Designing a minibinder for an Algoriphagus TonB C-terminal domain-containing protein

The target is a TonB C-terminal domain-containing protein from Algoriphagus, or possibly one domain of it. Its site is a strand open to backbone pairing, flanked by helices and loops with both charged and nonpolar side chains.

Target sequence: MKKLASFSFLLIFICYSSFAQSNSPVKEMNMFLSKNVKYPKEARLNEETGNITLSITFDEAGYPVGEPQIYGGDKSLSEEVLRTFDLLKANWNPEFLDGKTPGEEYLMNFEFHLQKGKDLVSNPLEKYKKEKPVDPLVKLNKEIEKNPFASKLYMDRAEYFAMIGENWKSKLDYNQAKFLKDQEITNIVIVGYGPINSPKSL

Starting binder, 74 residues: MTLREALREVLRRIYLELLPELLATGEPAEADVIVDITVDGETHTVDIFAYIEIPEDDPDSIFVKFITEKKKLN

Structure prediction before any mutation:
């Protein structure tokens, strides 16, 4: 008994010590978000994707107050984003602001993507990066109209304007993207992949 | 490192470390990838937290989640 009980106690103590020493508050927030955010089944079945942005007001002590404003996404994605934020709010730590001035309004961004096709695991970041020919400007303008607070949309449009020689429009969009990025507490990307036992995915 | 090289390292971690662990255990797996990305001559240190799981409501699917954050000492 004594040797086995001591071994079990030591393992429990080691786990607690490692956890207590290993993570900054911002890292703890990001781990919490990653573990709790889900891609809703209804959204996956309806092929709903996109950027959903929360605007959150904080009091002078660094705690969220009131209801956040939400931009972008269909009902299913918006409800999941709000559900996840409610969980985070219940476990809020003012240090999650990471030195940002309390008493201000800040952003949280959620990007939902689906990977369809025959491959179980593909490069999930490749389609997220704009290394290929840029998308049509009409699409970017429409997406920005639906969600004017997603930094990535402005960065994508800035890259498009640079490619076509519209250098001042590119600089304006780049500055907007940087400003919005600086207002983000965090940005999480969720990619849903199809069945893992598909013969083509191997 | 370039942006392309950083993406390749994240992908390597997913394929070689996280996915096998997930498939073997059925439990979520996670990793940090800290990379220096050079864009237009300017170098940025970023921490990419990757998390992979099989969702309870669709065991035939895999969720891959990423968060990037600026490395400490801003």

Initially, binder strand 3 pairs with target V189, V191 and Y193. Strand 2 lies against target M31, S34 and K35, helix 1 reaches target V121, and acidic binder residues meet target K27, K38 and R44. All structures here are modeled, so every effect on binding is a prediction rather than a measurement. Each step modifies the baseline, the best design so far.

1. Is F49R a predicted gain, loss, or wash? A large loss. In strand 2, the binder's F49 rests against target M31 and S34, whereas the arginine variant has no reliable bound arrangement. An aromatic ring probably suits the nonpolar methionine better than a charged group does. The baseline keeps F49.

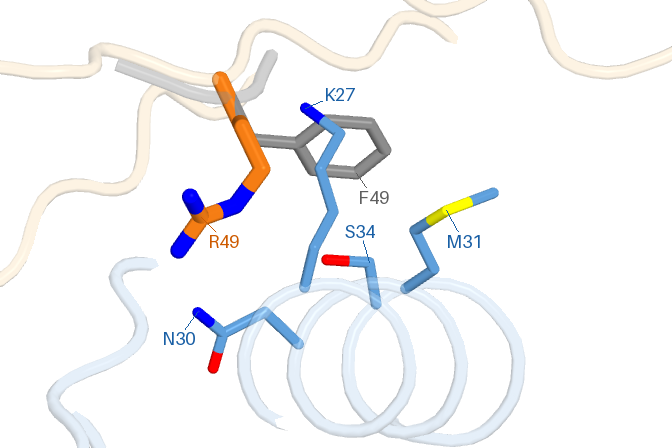
F49R is laid onto the earlier pose near target K27, M31 and S34, with the old side chain gray, the new one orange and target residues blue. In every panel, a dashed line is a polar contact in that particular model; only those that persist from model to model count as bonds in the text.

2. Is the modeled effect of R4K on affinity enhancing, neutral, or detrimental? Strongly detrimental. The binder's R4, in helix 1, has no steady target contact, and lysine preserves its charge, yet the variant cannot be placed with confidence. The contacts do not explain this, and R4 stays.

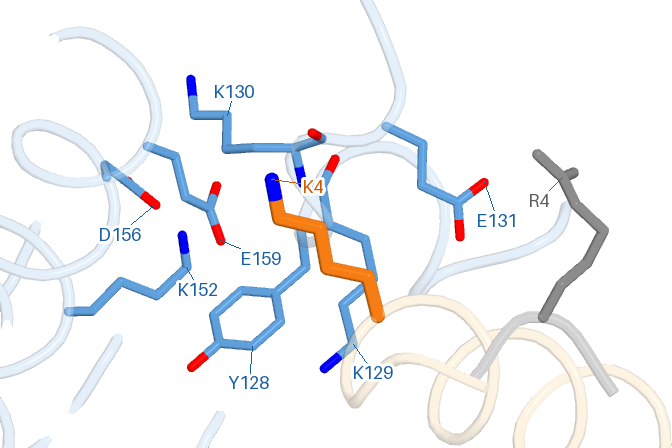
R4K is laid onto the earlier pose near target K152, D156 and E159.

3. What is the expected affinity change for D60Y? None to speak of. Either residue in this binder loop leans on target P195 and forms a backbone hydrogen bond with target I196. Such contacts apparently ask little of the side chain. The baseline retains D60.

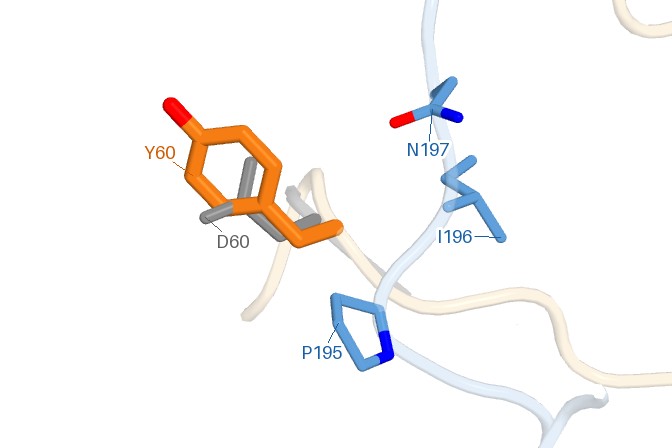
D60Y is shown with target P195, I196 and N197.

4. Briefly, what is L11V+Y15W+Y51G predicted to do to binding? Essentially nothing. In helix 1, position 11 stays clear of the target, while position 15 exchanges packing and a hydrogen bond at target V121 for packing on target Y193. Glycine in strand 2 gives up target S34 and K35. Elsewhere, binder K72 gains a salt bridge to target D98, and binder D60 loses its backbone bond. These changes may offset one another, and none is kept.

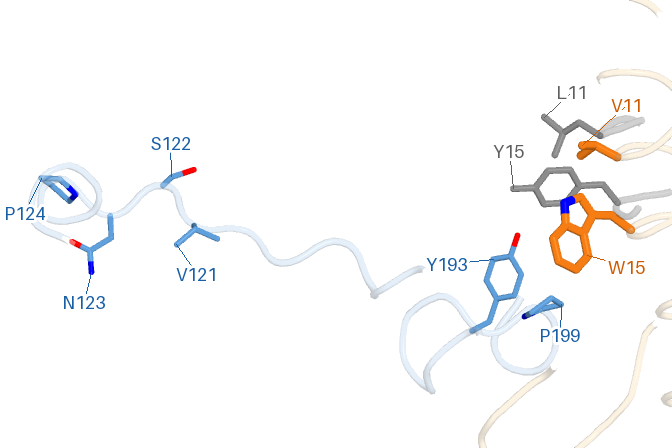
Y15W and L11V appear with target V121, P124 and Y193.

5. Does Y51A+D58E raise predicted binding? It doesn't; it lowers it sharply. Binder Y51 covers target S34 and K35, and loop residue D58 pairs with target R44, but the variant finds no dependable pose. Since losing Y51 is tolerated in step 4, suspicion falls on the longer acid at 58, though neither substitution is tested alone. Both are dropped.

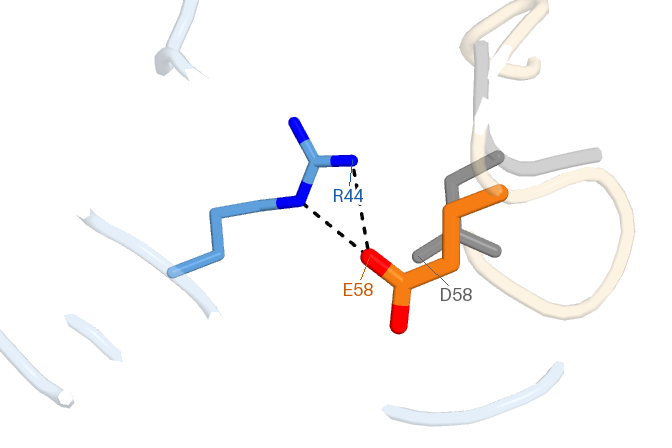
D58E is shown beside target R44.

6. Is E53D expected to be positive, negative, or null for affinity? Negative, most likely. Binder E53, in strand 2, forms a salt bridge with target K38, and with aspartate the binder's placement becomes uncertain. The charge is the same, so a reach shorter by one carbon is the likely problem. E53 remains.

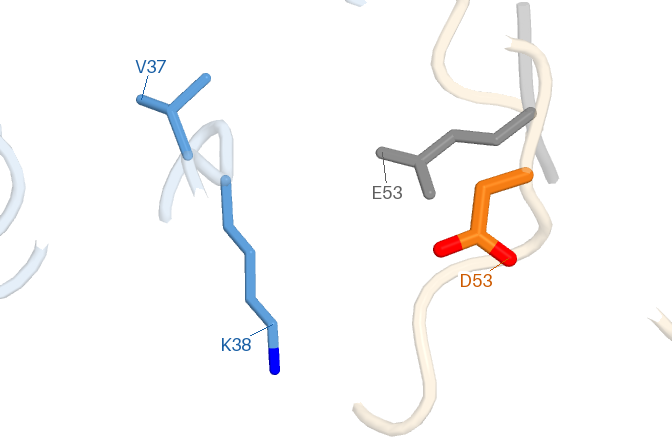
E53D appears with target V37 and K38.

7. As a quick check, is D57E a computed gain, loss, or wash? A loss. The binder's loop aspartate forms a salt bridge with target R44, while glutamate merely grazes target K38. The backbone bond from binder D60 to target I196 also disappears. The longer acid seems to fit this loop poorly, and the baseline stands.

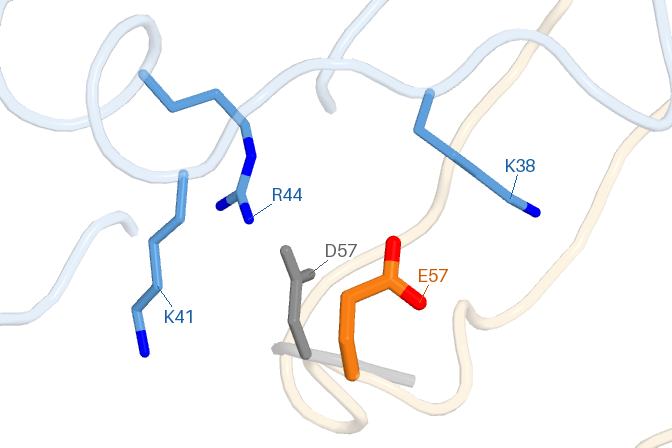
D57E is shown among target K38, K41 and R44.

8. How does I62V classify for predicted affinity: enhancing, neutral, or detrimental? Enhancing. In strand 3, the smaller valine lets go of target L120 but keeps the backbone bond to target Y193 and packing on target I196. The binder shifts, gaining backbone hydrogen bonds from L3 to target E159 and from D57 to target K41. Binder L11 now meets target V191, while F49 leaves target S34. The benefit plausibly comes from this repositioning, and I62V enters the baseline.

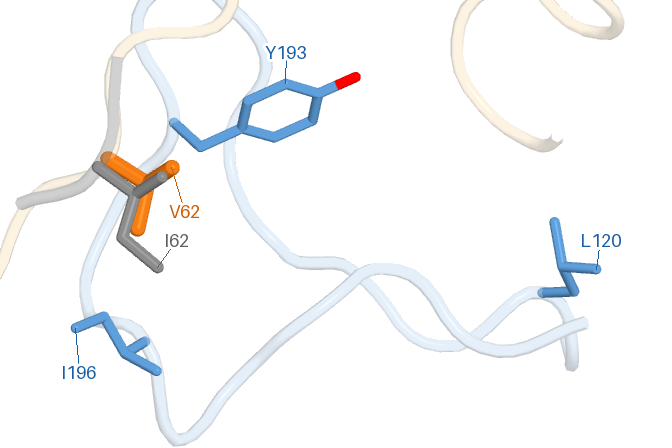
I62V appears with target L120, Y193 and I196.

9. What affinity change is expected for L3M+E53M+F66M? A decrease. Binder position 3 in helix 1 loses target M155 and E159, and position 53 loses its salt bridge to target K38. Position 66 in strand 3 keeps only its backbone bond to target V189. The pose also moves. Removing the acid at 53 may matter, in line with step 6, but the effects cannot be separated. All three are discarded.

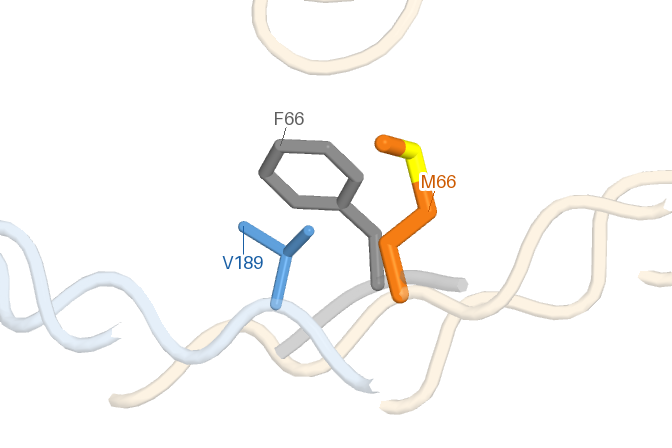
F66M is shown beside target V189.

10. In short, how does R12D+Y15T affect modeled binding? It improves it. In helix 1, D12 brushes target P124 and Y193 where arginine had no lasting contact, and T15 trades tyrosine's packing on target P199 for light contact with target L120 and Y193. The binder resettles, with L16 and L19 on target L120 and R4 bridging to target D156, although the L3 hydrogen bond and L11 packing from step 8 lapse. Smaller side chains may let the helix sit better. The pair is carried forward together.

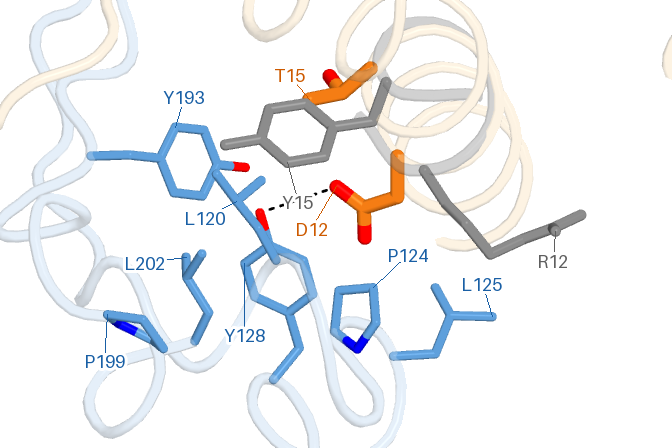
Y15T and R12D appear with target L120, P124, Y193 and P199.

11. Is T2I+V64A predicted to raise binding? No, it is predicted to lower it greatly. Near the binder's N-terminus, isoleucine presses on target E159, which threonine only skims. In strand 3, alanine keeps valine's backbone bond to target V191 and contact with target Y193, but other binder contacts with target L120, I188 and I196 vanish. Less bulk at 64, or a nonpolar group beside an acid, could be responsible. Neither substitution is kept.

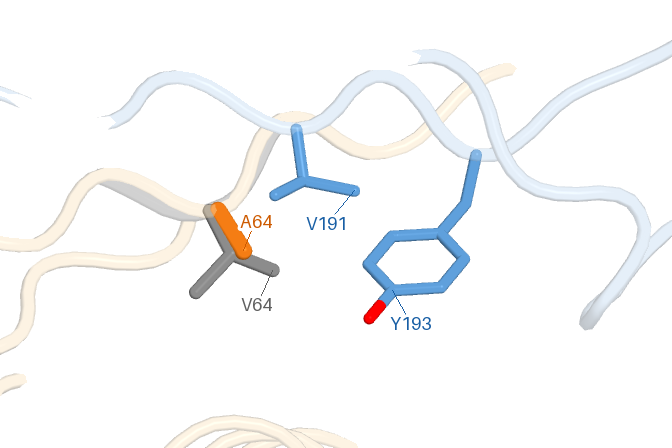
V64A is shown with target V191 and Y193.

12. Does K65F rate as positive, negative, or null for computed affinity? Strongly negative, most likely. Binder K65, in strand 3, hydrogen bonds to the backbone of target S34 and V37 and packs against them and target I188 and I190. Phenylalanine loses the hydrogen bonds and the I188 contact. Its rigid ring may fit badly where a flexible chain lies between the target's helix and strand. The baseline is unchanged.

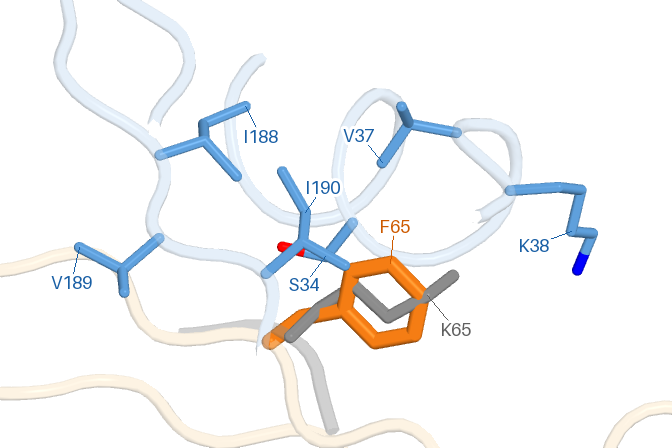
K65F appears among target S34, V37, I188 and I190.

13. Gain, loss, or wash: what is predicted for R4K+V64I? A loss. Binder R4 now forms salt bridges with target D156 and E159 and lies against target K152, whereas lysine holds only the E159 bridge. Binder I64 keeps valine's partners, though the pose shifts. Arginine's broad charged tip probably spans the acids better, but V64I may share the blame. Both are set aside.

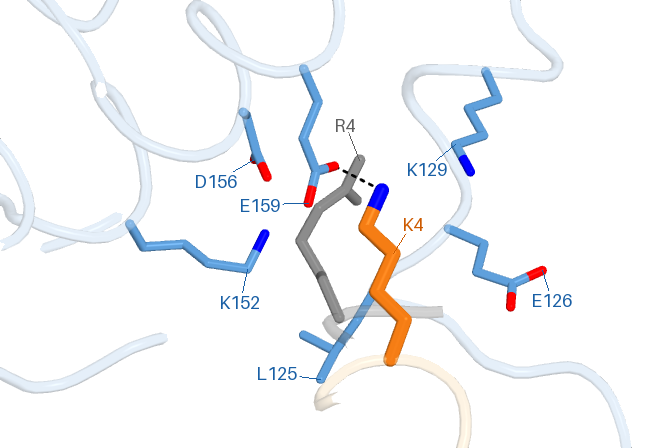
R4K is shown with target K152, D156 and E159.

14. Is F66E enhancing, neutral, or detrimental to modeled affinity? Enhancing. Glutamate preserves strand 3's backbone bond to target V189 while giving up the ring's packing there. Meanwhile, binder V62 gains contact with target L120 and binder L16 loses it. The ring appears dispensable, but the contacts do not clearly explain the gain. F66E joins the baseline.

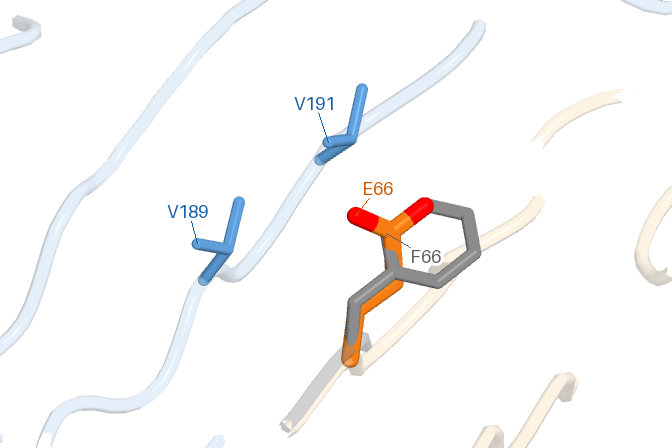
F66E appears with target V189 and V191.

15. What is the expected change in affinity with D47N? A decrease. Binder D47, in strand 2, forms a salt bridge with target K27, which asparagine hardly reaches. Because the two side chains are similar in size, charge is the likely difference. A new hydrogen bond from binder E69 to target N30 apparently fails to compensate, and D47 stays.

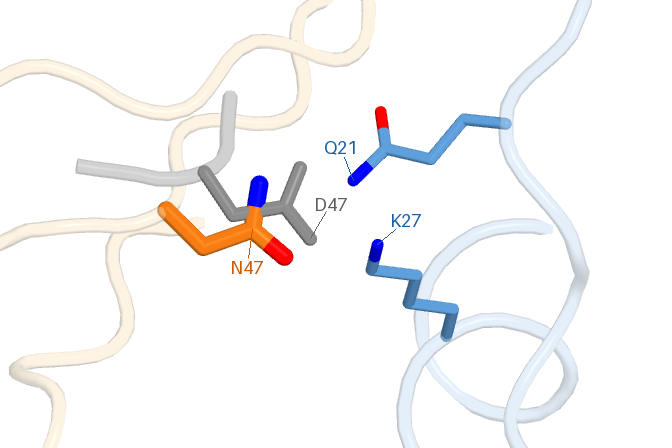
D47N is shown with target Q21 and K27.

16. Briefly, what does M1L+L19E+D60Q do to predicted binding? It impairs it badly. The binder shifts, and its terminal L1 meets target A5. In helix 1, E19 loses leucine's contact with target L120, while loop residue Q60 keeps target P195 but loses the backbone bond to target I196. Placing a charge at a nonpolar contact is one plausible cause, though it is not isolated. None is retained.

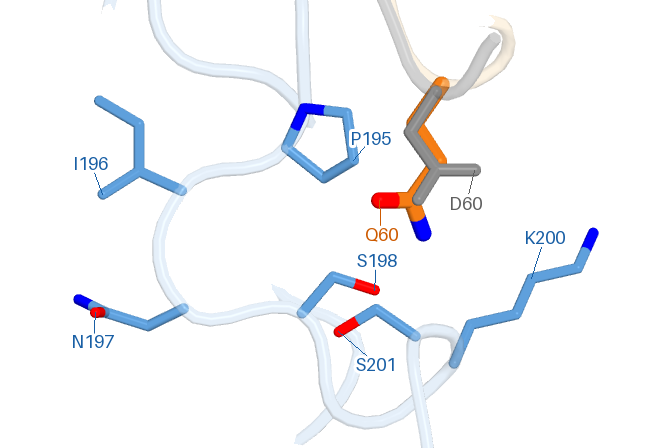
D60Q appears with target P195, I196 and N197.

17. Does L19Y+K65M+I67N raise computed binding? It does. In helix 1, Y19 covers target V121 as well as L120. In strand 3, M65 loses lysine's hydrogen bonds and some packing but stays against target S34 and I190. Binder N67 keeps isoleucine's contacts with target N30 and I188 and adds hydrogen bonds to target N30, T186 and the N187 backbone. Wider packing and a well-matched amide may both help, and all three pass into the baseline.

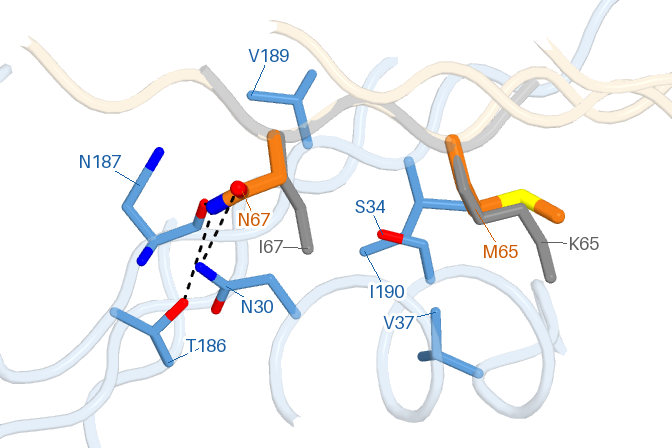
K65M and I67N are shown with target N30, S34, T186, N187 and I190.

18. For predicted affinity, is R13I+V64I positive, negative, or null? Negative, most likely. Binder position 13 in helix 1 loses a faint contact with target P124, while I64 keeps valine's contacts with target V191 and Y193. These contacts explain little. V64I also occurs in step 13, hinting that extra bulk is unwelcome, but it is never tested alone. The baseline holds.

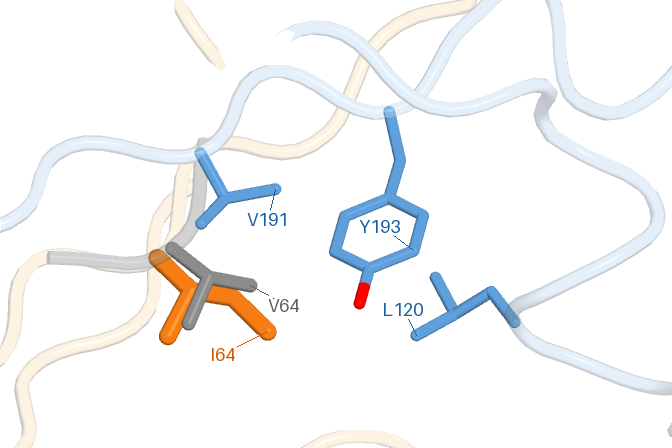
V64I appears with target L120, V191 and Y193.

The best design is that of step 17, carrying R12D+Y15T+L19Y+I62V+K65M+F66E+I67N. It is predicted to bind far better than the starting binder, and its interface is modeled with confidence.

Final sequence: MTLREALREVLDRITLELYPELLATGEPAEADVIVDITVDGETHTVDIFAYIEIPEDDPDSVFVMENTEKKKLN

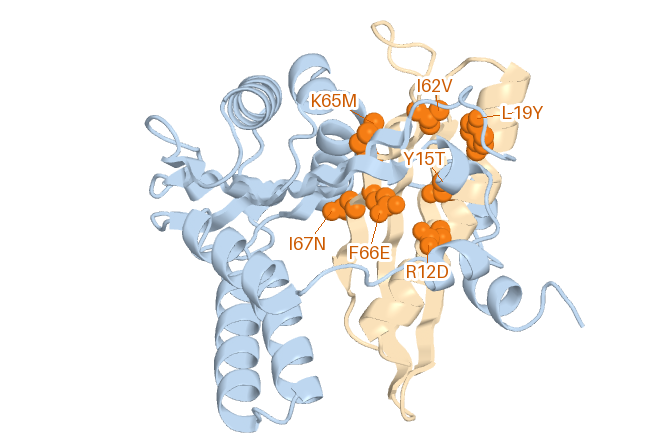
The final complex shows the target in pale blue and the binder in pale orange, with side chains that differ from the start as orange spheres.

The predictions favor a binder whose strand 3 pairs with target V189, V191 and Y193. Along that binder strand, they prefer valine to isoleucine at 62 and glutamate to phenylalanine at 66. Evidence from combined substitutions supports valine at 64, a flexible chain such as methionine at 65, and a hydrogen-bonding amide at 67.

Around this strand, they favor an aromatic binder F49 against target M31, and acids of the proper length: binder D47 for target K27, E53 for target K38, and D57 and probably D58 for target R44. In binder helix 1, the favored combination has arginine at 4 facing target D156 and E159, aspartate at 12, which ends up paired with target K127, a small residue at 15, and tyrosine at 19 over target L120 and V121.

They disfavor arginine at binder position 49, a phenyl ring at 65, and resizing or neutralizing the acids at 47, 53 and 57. Less certainly, they disfavor an acid at 19 or a change of size at 64. Even a substitution that preserves charge can lower predicted affinity for this target.